Antibody Fv design against the chaperone NapD

The target is the chaperone NapD from Escherichia coli: MHTNWQVCSLVVQAKSERISDISTQLNAFPGCEVAVSDAPSGQLIVVVEAEDSETLIQTIESVRNVEGVLAVSLVYHQQEEQGEETP

The starting Fv, numbered sequentially along each chain, is: VH: EVQLVESGGGLVKPGGSLRLSCAASGFTYYVLQEHWVRQTPEKRLEWVATISIRRNPTYFPDSVKGRFTISRDNAKNSLYLQMNSLRAEDTAVYYCARLDLKPSTDPNVLSEVWGQGTTVTVSS VL: DIVMTQTPLSLSVTPGQPASISCKSSQRLLDDLGFEHLNWYLQKPGQSPQLLIYYASNRASGVPDRFSGSGSGTDFTLKISRVEAEDVGVYYCMQDYSNRPTFGGGTKVEIK

This is the structural model for those sequences.
């Protein structure tokens, strides 16, 4: 079990008329942010962050289960190591 | 299409400094991290810096740690590499890259992006 | 940092013949979500590196099906089933398991 900070990007597909409502729901999940929404294409780019991979996976499953979500594709995953802050 | 354009390369003496810039243009997807990668005259690819955009931690290999810093101006969609105390072995073509975007069968969704590179020569 | 060891250093291949390039990592590249963080790039003369294969075995968009990737854990292979003239260049493996990506030493592919 990895305990490092977890970050992933998801492409979420939904019908154009549902993009605004789904975006609002996704933004309400802890660690979940809609970075880009494009209603004409029915796409959302969603960033999910979590303290561990188990929580990350649970959030991804919650996204899949939102009514109106047609598909969720994980397109990037990063396990963030201890880094240096730049002042 | 997203394009990355590096600038700021040139000839500099050992011990000198340069600041590289990387400007992004075109259709932009959300970015999680950005990198600087250099290619030596022997054609080796060496990673030299990463910035993670959301939390701003930075990462460097030992070969440049303490001499290079990486920063980003989100309003200008630009990435910078400050290089100090330059040595002959820092001579390379420097690329900026967004490696957190994996291509799909739909070329308009996501793509990994590399710039064209800027040449840094460190020589007496 | 993760060391990527790439062999051979060069290949001279008759057109139409297969080629195989090996990449070994100093640690496993499998993440908690089941992705193998091994990528293959081709740098053609005078160009920036271009992604060929991601997550060990997935072809990037527009990459011909004569290119295939395989492997897991620490041992990975890129195969070209029939080398063509446009395949000339330097091939690199790269790992992006973490925020510190590293590259193999490169394999120069030439036509005999």
């Amino acid at each position: 079990m990895h305990t490092n900070w977890q970050v992933c990007s998801l492409v979420v597909q939904a019908k154009s008329e549902r993009i605004s409502d789904i975006s609002t729901q996704l933004n309400a999940f802890p660690g979940c942010e809609v970075a880009v929404s494009d209603a004409p294409s029915g796409q959302l780019i969603v960033v999910v962050e979590a303290e561990d991979s188990e929580t990350l996976i649970q959030t991804i499953e919650s996204v899949r289960n939102v009514e109106g979500v047609l598909a969720v594709s994980l397109v990037y995953h990063q396990q963030e190591e201890q880094g240096e802050e730049t002042p | 299409e997203v394009q990355l354009v590096e600038s700021g390369g040139g000839l500099v003496k050992p011990g000198g400094s340069l600041r590289l810039s990387c400007a992004a243009s075109g259709f932009t997807y959300y970015v999680l991290q950005e990198h600087w990668v250099r290619q030596t005259p022997e054609k080796r690819l060496e990673w030299v810096a990463t910035i993670s955009i959301r939390r701003n931690p930075t990462y460097f290999p030992d070969s440049v740690k303490g001499r290079f810093t990486i920063s980003r101006d989100n309003a200008k969609n630009s990435l910078y590499l400050q290089m100090n105390s330059l040595r002959a072995e820092d001579t390379a073509v420097y690329y900026c890259a967004r490696l957190d975007l994996k291509p799909s069968t739909d070329p308009n969704v996501l793509s990994e992006v590399w710039g064209q590179g800027t040449t840094v020569t460190v020589s007496s | 940092d993760i060391v990527m060891t790439q062999t051979p250093l060069s290949l001279s291949v008759t057109p139409g013949q297969p080629a195989s390039i090996s990449c070994k990592s100093s640690q496993r590249l499998l993440d908690d979500l089941g992705f193998e963080h091994l990528n293959w790039y081709l740098q053609k003369p005078g160009q920036s590196p271009q992604l060929l294969i991601y997550y060990a075995s997935n072809r990037a968009s527009g990459v011909p099906d004569r290119f295939s990737g395989s492997g897991s854990g620490t041992d990975f292979t890129l195969k070209i089933s029939r080398v063509e003239a446009e395949d000339v260049g330097v091939y690199y493996c790269m790992q992006d398991y973490s925020n510190r990506p590293t590259f193999g030493g490169g394999t120069k592919v030439e036509i005999k």

All structures and outcomes here are computed predictions, with nothing measured in a lab.

1. Heavy-chain L32P + light-chain R100K ranks about the same as the starting design, which stays. Leucine touches target V7, V47 and Y76, whereas proline keeps only V7, and the pose shifts. The lysine adds a salt bridge to target E81, which the arginine only rests against.

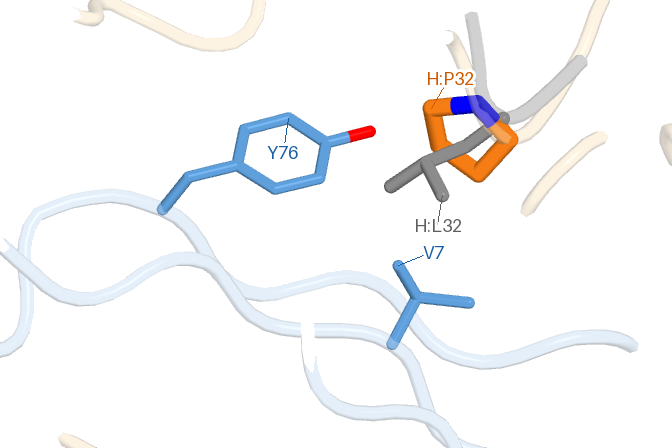
Heavy-chain L32P near target V7 and Y76, old binder overlaid on the new pose, with the old side chain gray, the new orange and target residues blue. Only one of the repeated predictions is pictured each time, with dashes for its possible hydrogen bonds; the text counts only contacts that most of the models share.

2. Light-chain R100K alone is predicted to be harmless, but brings no gain and is not kept. The salt bridge to target E81 forms again, so this extra charge pair apparently adds little.

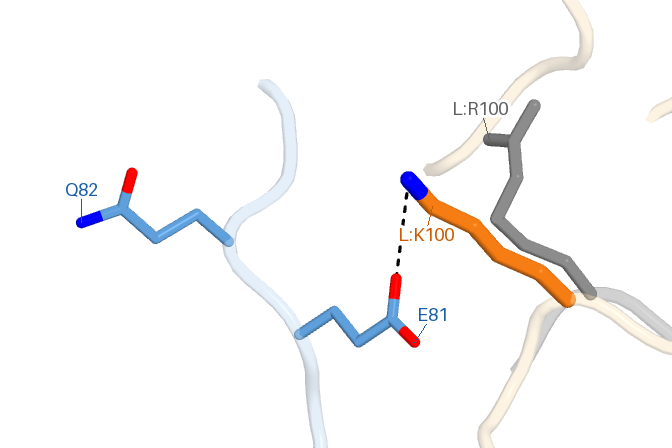
Light-chain R100K near target E81 and Q82.

3. Heavy-chain R54V + K102V ranks level with the start and is dropped. Valine 54 trades salt bridges to target E33 and E49 for contact with target W5, while position 102 loses only a glancing touch on target V75. The pose shifts, which may compensate for the missing bridges.

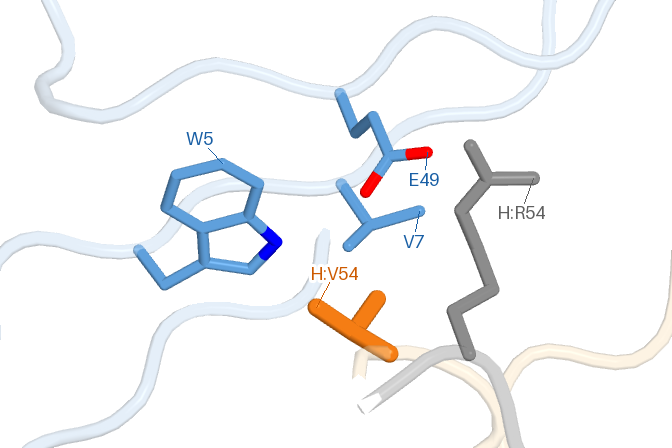
Heavy-chain R54V near target W5, V7 and E49, old binder overlaid on the new pose.

4. Heavy-chain P57Y is predicted to bind better and becomes the best design so far. In CDR-H2, proline touches only target G83, while tyrosine also reaches E85. The larger ring probably gives the target's acidic tail more surface to lie on, and neighboring heavy-chain T58 gains contact with target T86.

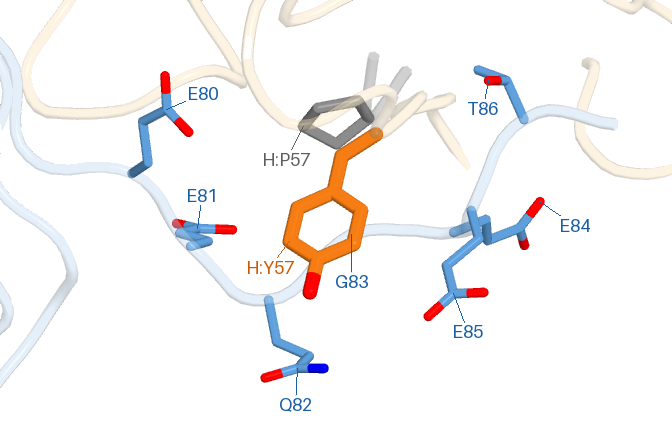
Heavy-chain P57Y beside target residues E80 to T86.

5. Heavy-chain Q33E + I53R underperforms the P57Y design in silico. The new glutamate keeps hydrogen bonds to target Y76 and Q78 but sits near the like charge of E80. The new arginine pairs with target E33 and E49 as heavy-chain R54 loses those same bridges. The combination may thus add repulsion with little extra attraction.

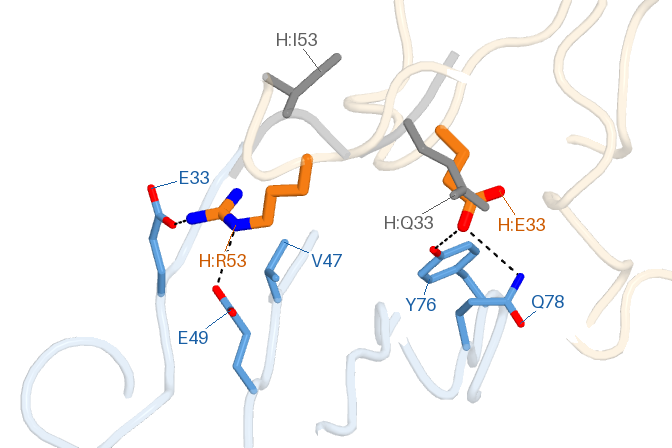
Heavy-chain Q33E + I53R near target E33, E49, Y76 and Q78.

6. Heavy-chain R54I + Y57A ranks far worse. Isoleucine touches target V7 but cannot replace the salt bridges to target E33 and E49, and alanine keeps target G83 while losing E85. Both changes remove CDR-H2 contacts, so their costs cannot be separated.

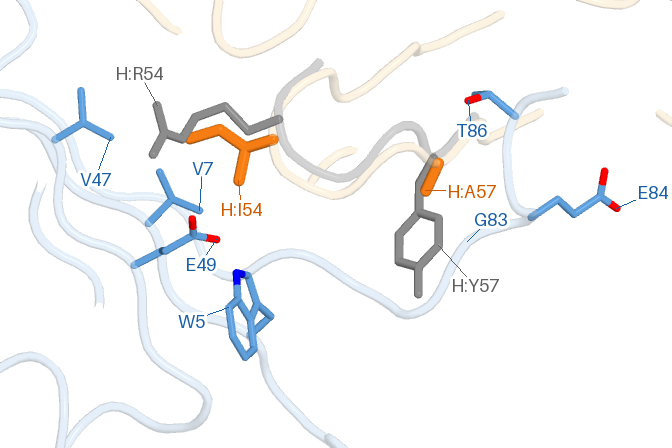
Heavy-chain R54I + Y57A near target V7, E49 and G83.

7. Heavy-chain Q33E + Y57P is predicted to impair binding. The glutamate preserves the hydrogen bonds to target Y76 and Q78, while the restored proline gives up target E85. Undoing the gain from candidate 4 is the simplest explanation, though the glutamate could contribute.

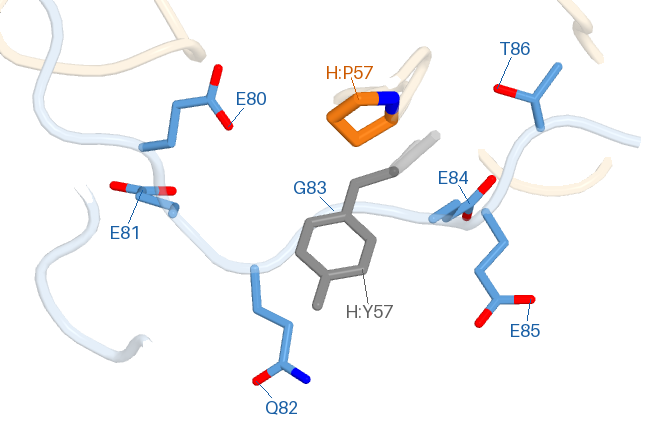
Heavy-chain Y57P beside target residues E80 to T86.

8. Heavy-chain N56G leaves the ranking about unchanged and is not kept. Both residues hydrogen-bond to target T86 through their backbone, which probably explains why the side chain is dispensable.

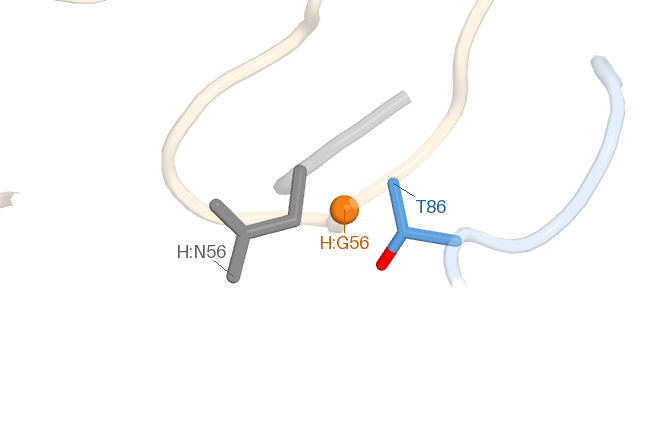
Heavy-chain N56G near target T86.

9. Heavy-chain Y57D + light-chain Y97H is predicted to be harmful. Aspartate replaces the ring lying on target G83 and E85 with a negative charge near target E80 and E85, where repulsion is likely. The CDR-L3 histidine also loses a backbone hydrogen bond to target Q78, so either change could matter.

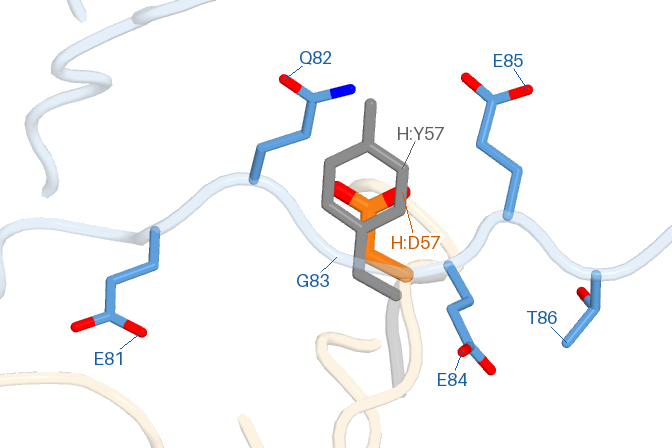
Heavy-chain Y57D beside target residues E81 to T86.

10. Heavy-chain R54Y ranks worse. Tyrosine still lies against target V47 and E49, but offers a hydrogen bond to E49 in place of salt bridges to E33 and E49. This isolated change suggests that the acidic patch prefers a positive partner in this pose, although heavy-chain R55 partly steps in, switching its bridge from target E80 to E49.

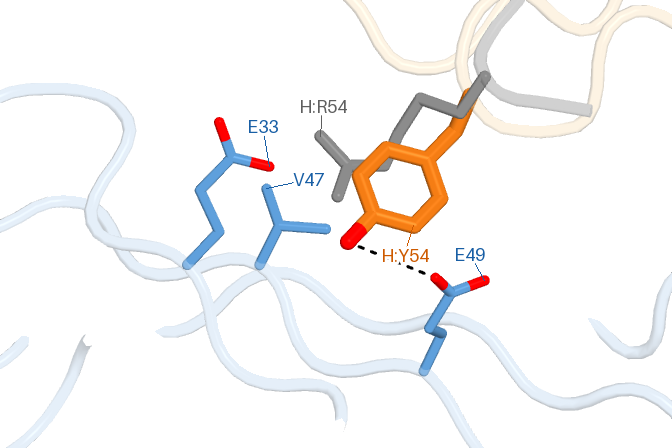
Heavy-chain R54Y near target E33, V47 and E49.

11. Heavy-chain Y30V + T58H is predicted to be neutral and is set aside. The CDR-H1 valine keeps target V47 but loses A35 and I45. Histidine retains the backbone pairing with target E84 and adds a hydrogen bond to T86. The effects may cancel, or both may be small.

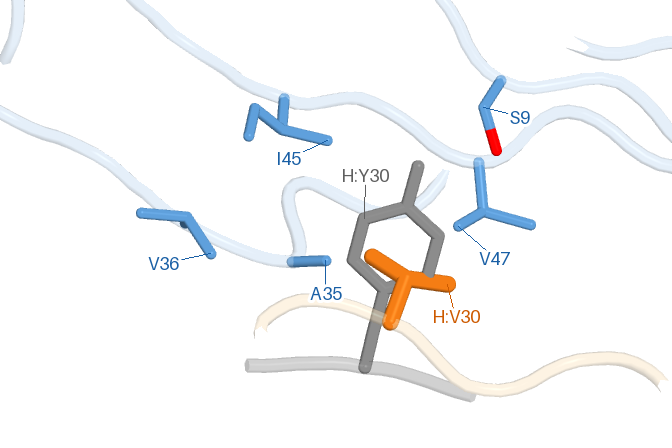
Heavy-chain Y30V near target A35, I45 and V47.

12. With heavy-chain Y29V, the Fv is predicted to bind worse. This CDR-H1 tyrosine covers V36 and I45 on the target's strands, whereas valine makes no lasting contact, presumably because it is too short. Nearby heavy-chain L32 also loses target V47 and Y76.

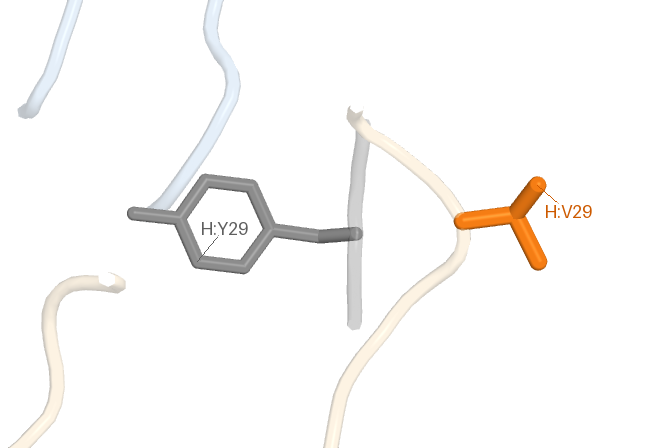
Heavy-chain Y29V, old binder overlaid on the new pose, with no target residue close enough to draw.

13. Heavy-chain Y59K + light-chain N99T underperforms in silico. Both original residues hydrogen-bond to the backbone of target E81. In a shifted pose, lysine instead forms a salt bridge with target E84, and threonine hydrogen-bonds to it. These new contacts apparently fail to replace the original hold on the tail.

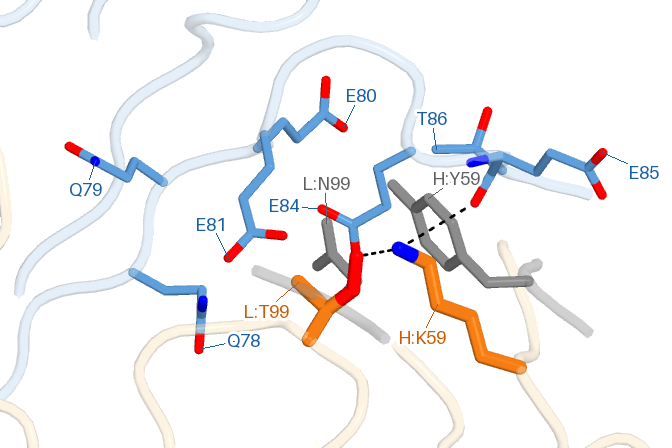
Heavy-chain Y59K + light-chain N99T near target E80, E81, E84 and E85.

14. Heavy-chain S52G + I53R outperforms the P57Y design in silico, and both changes join the best design so far. Glycine loses serine's hydrogen bond to target E80, and position 53 has no stable target contact before or after, so direct contacts do not explain the gain. The loops may settle differently, since heavy-chain L99 and L101 now reach target Y76 and S9, respectively.

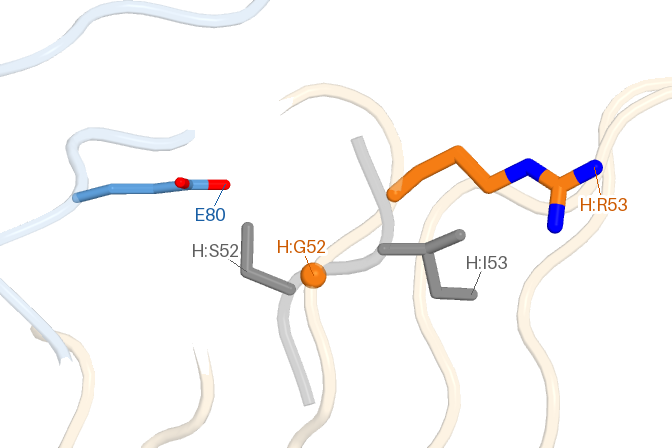
Heavy-chain S52G + I53R near target E80.

15. Heavy-chain Y30F + R54Q ranks about even with that design and is not adopted. Phenylalanine keeps the ring contacts with target E33, A35 and V47, losing the hydrogen bond to E33. Glutamine gives up the bridge to target E49, but heavy-chain R53 now pairs with target E33 and E49, plausibly covering the loss.

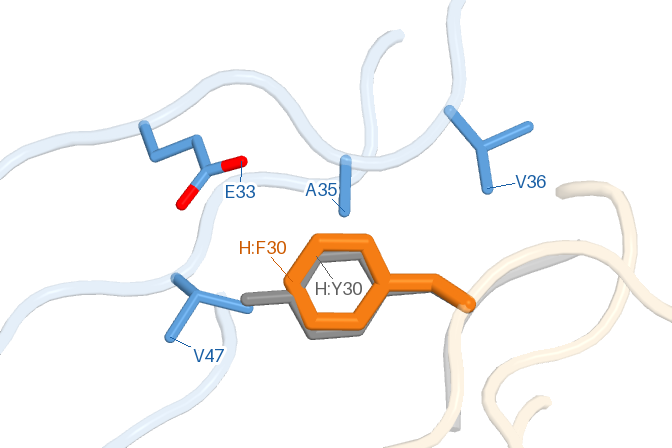
Heavy-chain Y30F near target E33, A35 and V47.

16. Heavy-chain R53I + Y57P is predicted to bind far worse. Neither residue at position 53 holds the target steadily. Tyrosine 57 lies along target G83 to E85 and hydrogen-bonds to E85, while proline only grazes the tail, and the pose shifts. This fits the earlier results at position 57, though losing the arginine may also matter.

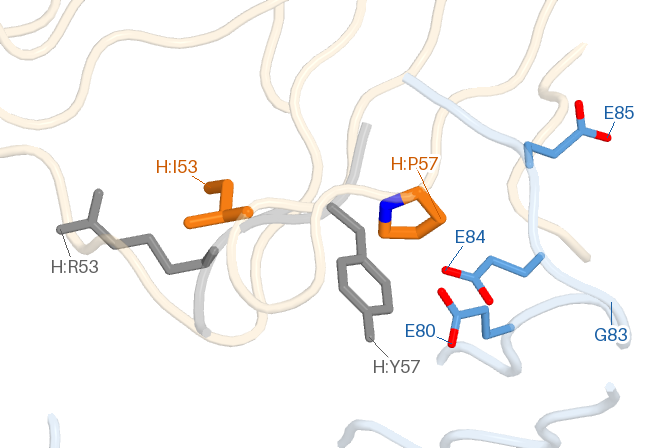
Heavy-chain R53I + Y57P near target E80, G83, E84 and E85.

17. Heavy-chain D106G is predicted to be harmless, with no gain to carry forward. Neither residue at this CDR-H3 position makes a stable target contact in the current design, consistent with that tolerance.

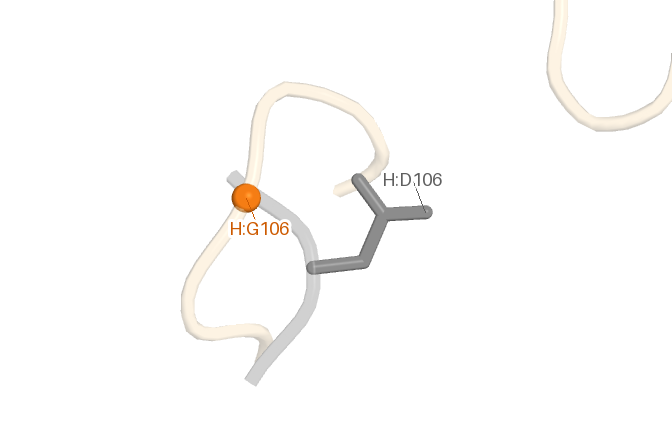
Heavy-chain D106G, with no target residue close enough to draw.

18. Heavy-chain R54I + V109I ranks much worse. Isoleucine 54 touches target V47 and E49 but loses the E49 salt bridge and a hydrogen bond to the target G31 backbone. In CDR-H3, isoleucine 109 keeps target I45 but loses V11 and V75, suggesting a poorer fit despite its size. Either loss could contribute.

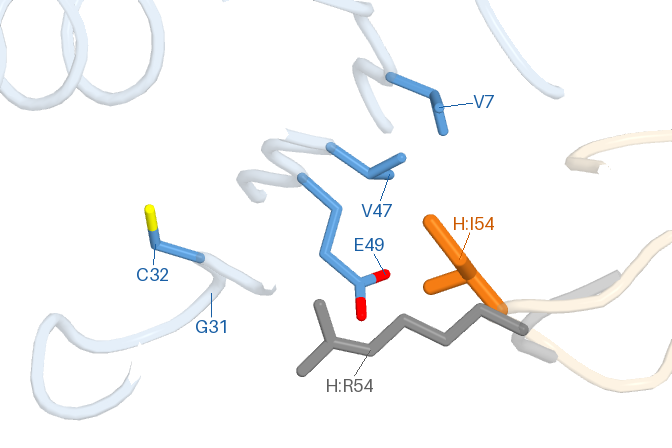
Heavy-chain R54I near target G31, V47 and E49.

19. Heavy-chain Q33E + D100E is predicted to improve binding and is kept. The glutamate at position 33 retains the hydrogen bond to target Y76 and also rests against it, while position 100 makes no stable contact either way. Heavy-chain R53 takes over the target E49 bridge from heavy-chain R54. Q33E appears in candidates that rank worse too, so the gain may depend on D100E or the altered CDR-H2.

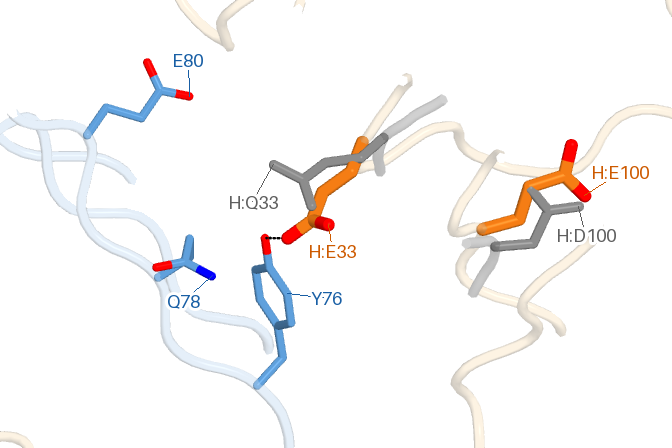
Heavy-chain Q33E + D100E near target Y76, Q78 and E80.

The best design overall is candidate 19, which carries heavy-chain Q33E + S52G + I53R + P57Y + D100E. It ranks far better than the start and has a confidently predicted interface.

Its sequence is: VH: EVQLVESGGGLVKPGGSLRLSCAASGFTYYVLEEHWVRQTPEKRLEWVATIGRRRNYTYFPDSVKGRFTISRDNAKNSLYLQMNSLRAEDTAVYYCARLELKPSTDPNVLSEVWGQGTTVTVSS VL: DIVMTQTPLSLSVTPGQPASISCKSSQRLLDDLGFEHLNWYLQKPGQSPQLLIYYASNRASGVPDRFSGSGSGTDFTLKISRVEAEDVGVYYCMQDYSNRPTFGGGTKVEIK

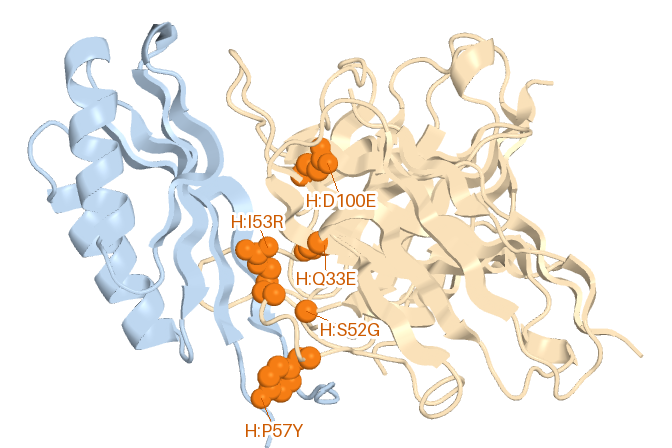
The final complex, with the target pale blue, the binder pale orange and side chains that differ from the start as orange spheres.

The predictions favor a binder that covers NapD's strands while holding its acidic tail. Along the tail, the best-supported choice is tyrosine at heavy-chain 57. Heavy-chain 56 and 58 pair with the tail through their backbones and appear tolerant of other side chains, while heavy-chain Y59 and light-chain N99 supply hydrogen bonds around target E80 and E81. Near target E49, the predictions generally favor an arginine at heavy-chain 53 or 54.

On the strands, the models favor aromatic and aliphatic surfaces: heavy-chain Y30 (or phenylalanine) over target A35 and V47, heavy-chain V109 against target V11 and I45, and light-chain L33 and F35 along target L74 to H77. Heavy-chain L32, L99 and L110 surround target Y76, with a hydrogen-bonding partner at heavy-chain 33. Tyrosine also outranks valine at heavy-chain 29, although it is not among the final contacts.

The predictions argue against small or acidic residues at heavy-chain 57 and tyrosine or isoleucine at heavy-chain 54, though only R54Y is tested as a lone change. They also caution against trading established contacts for a new salt bridge, since extra charge pairs do not reliably help even on this acidic target.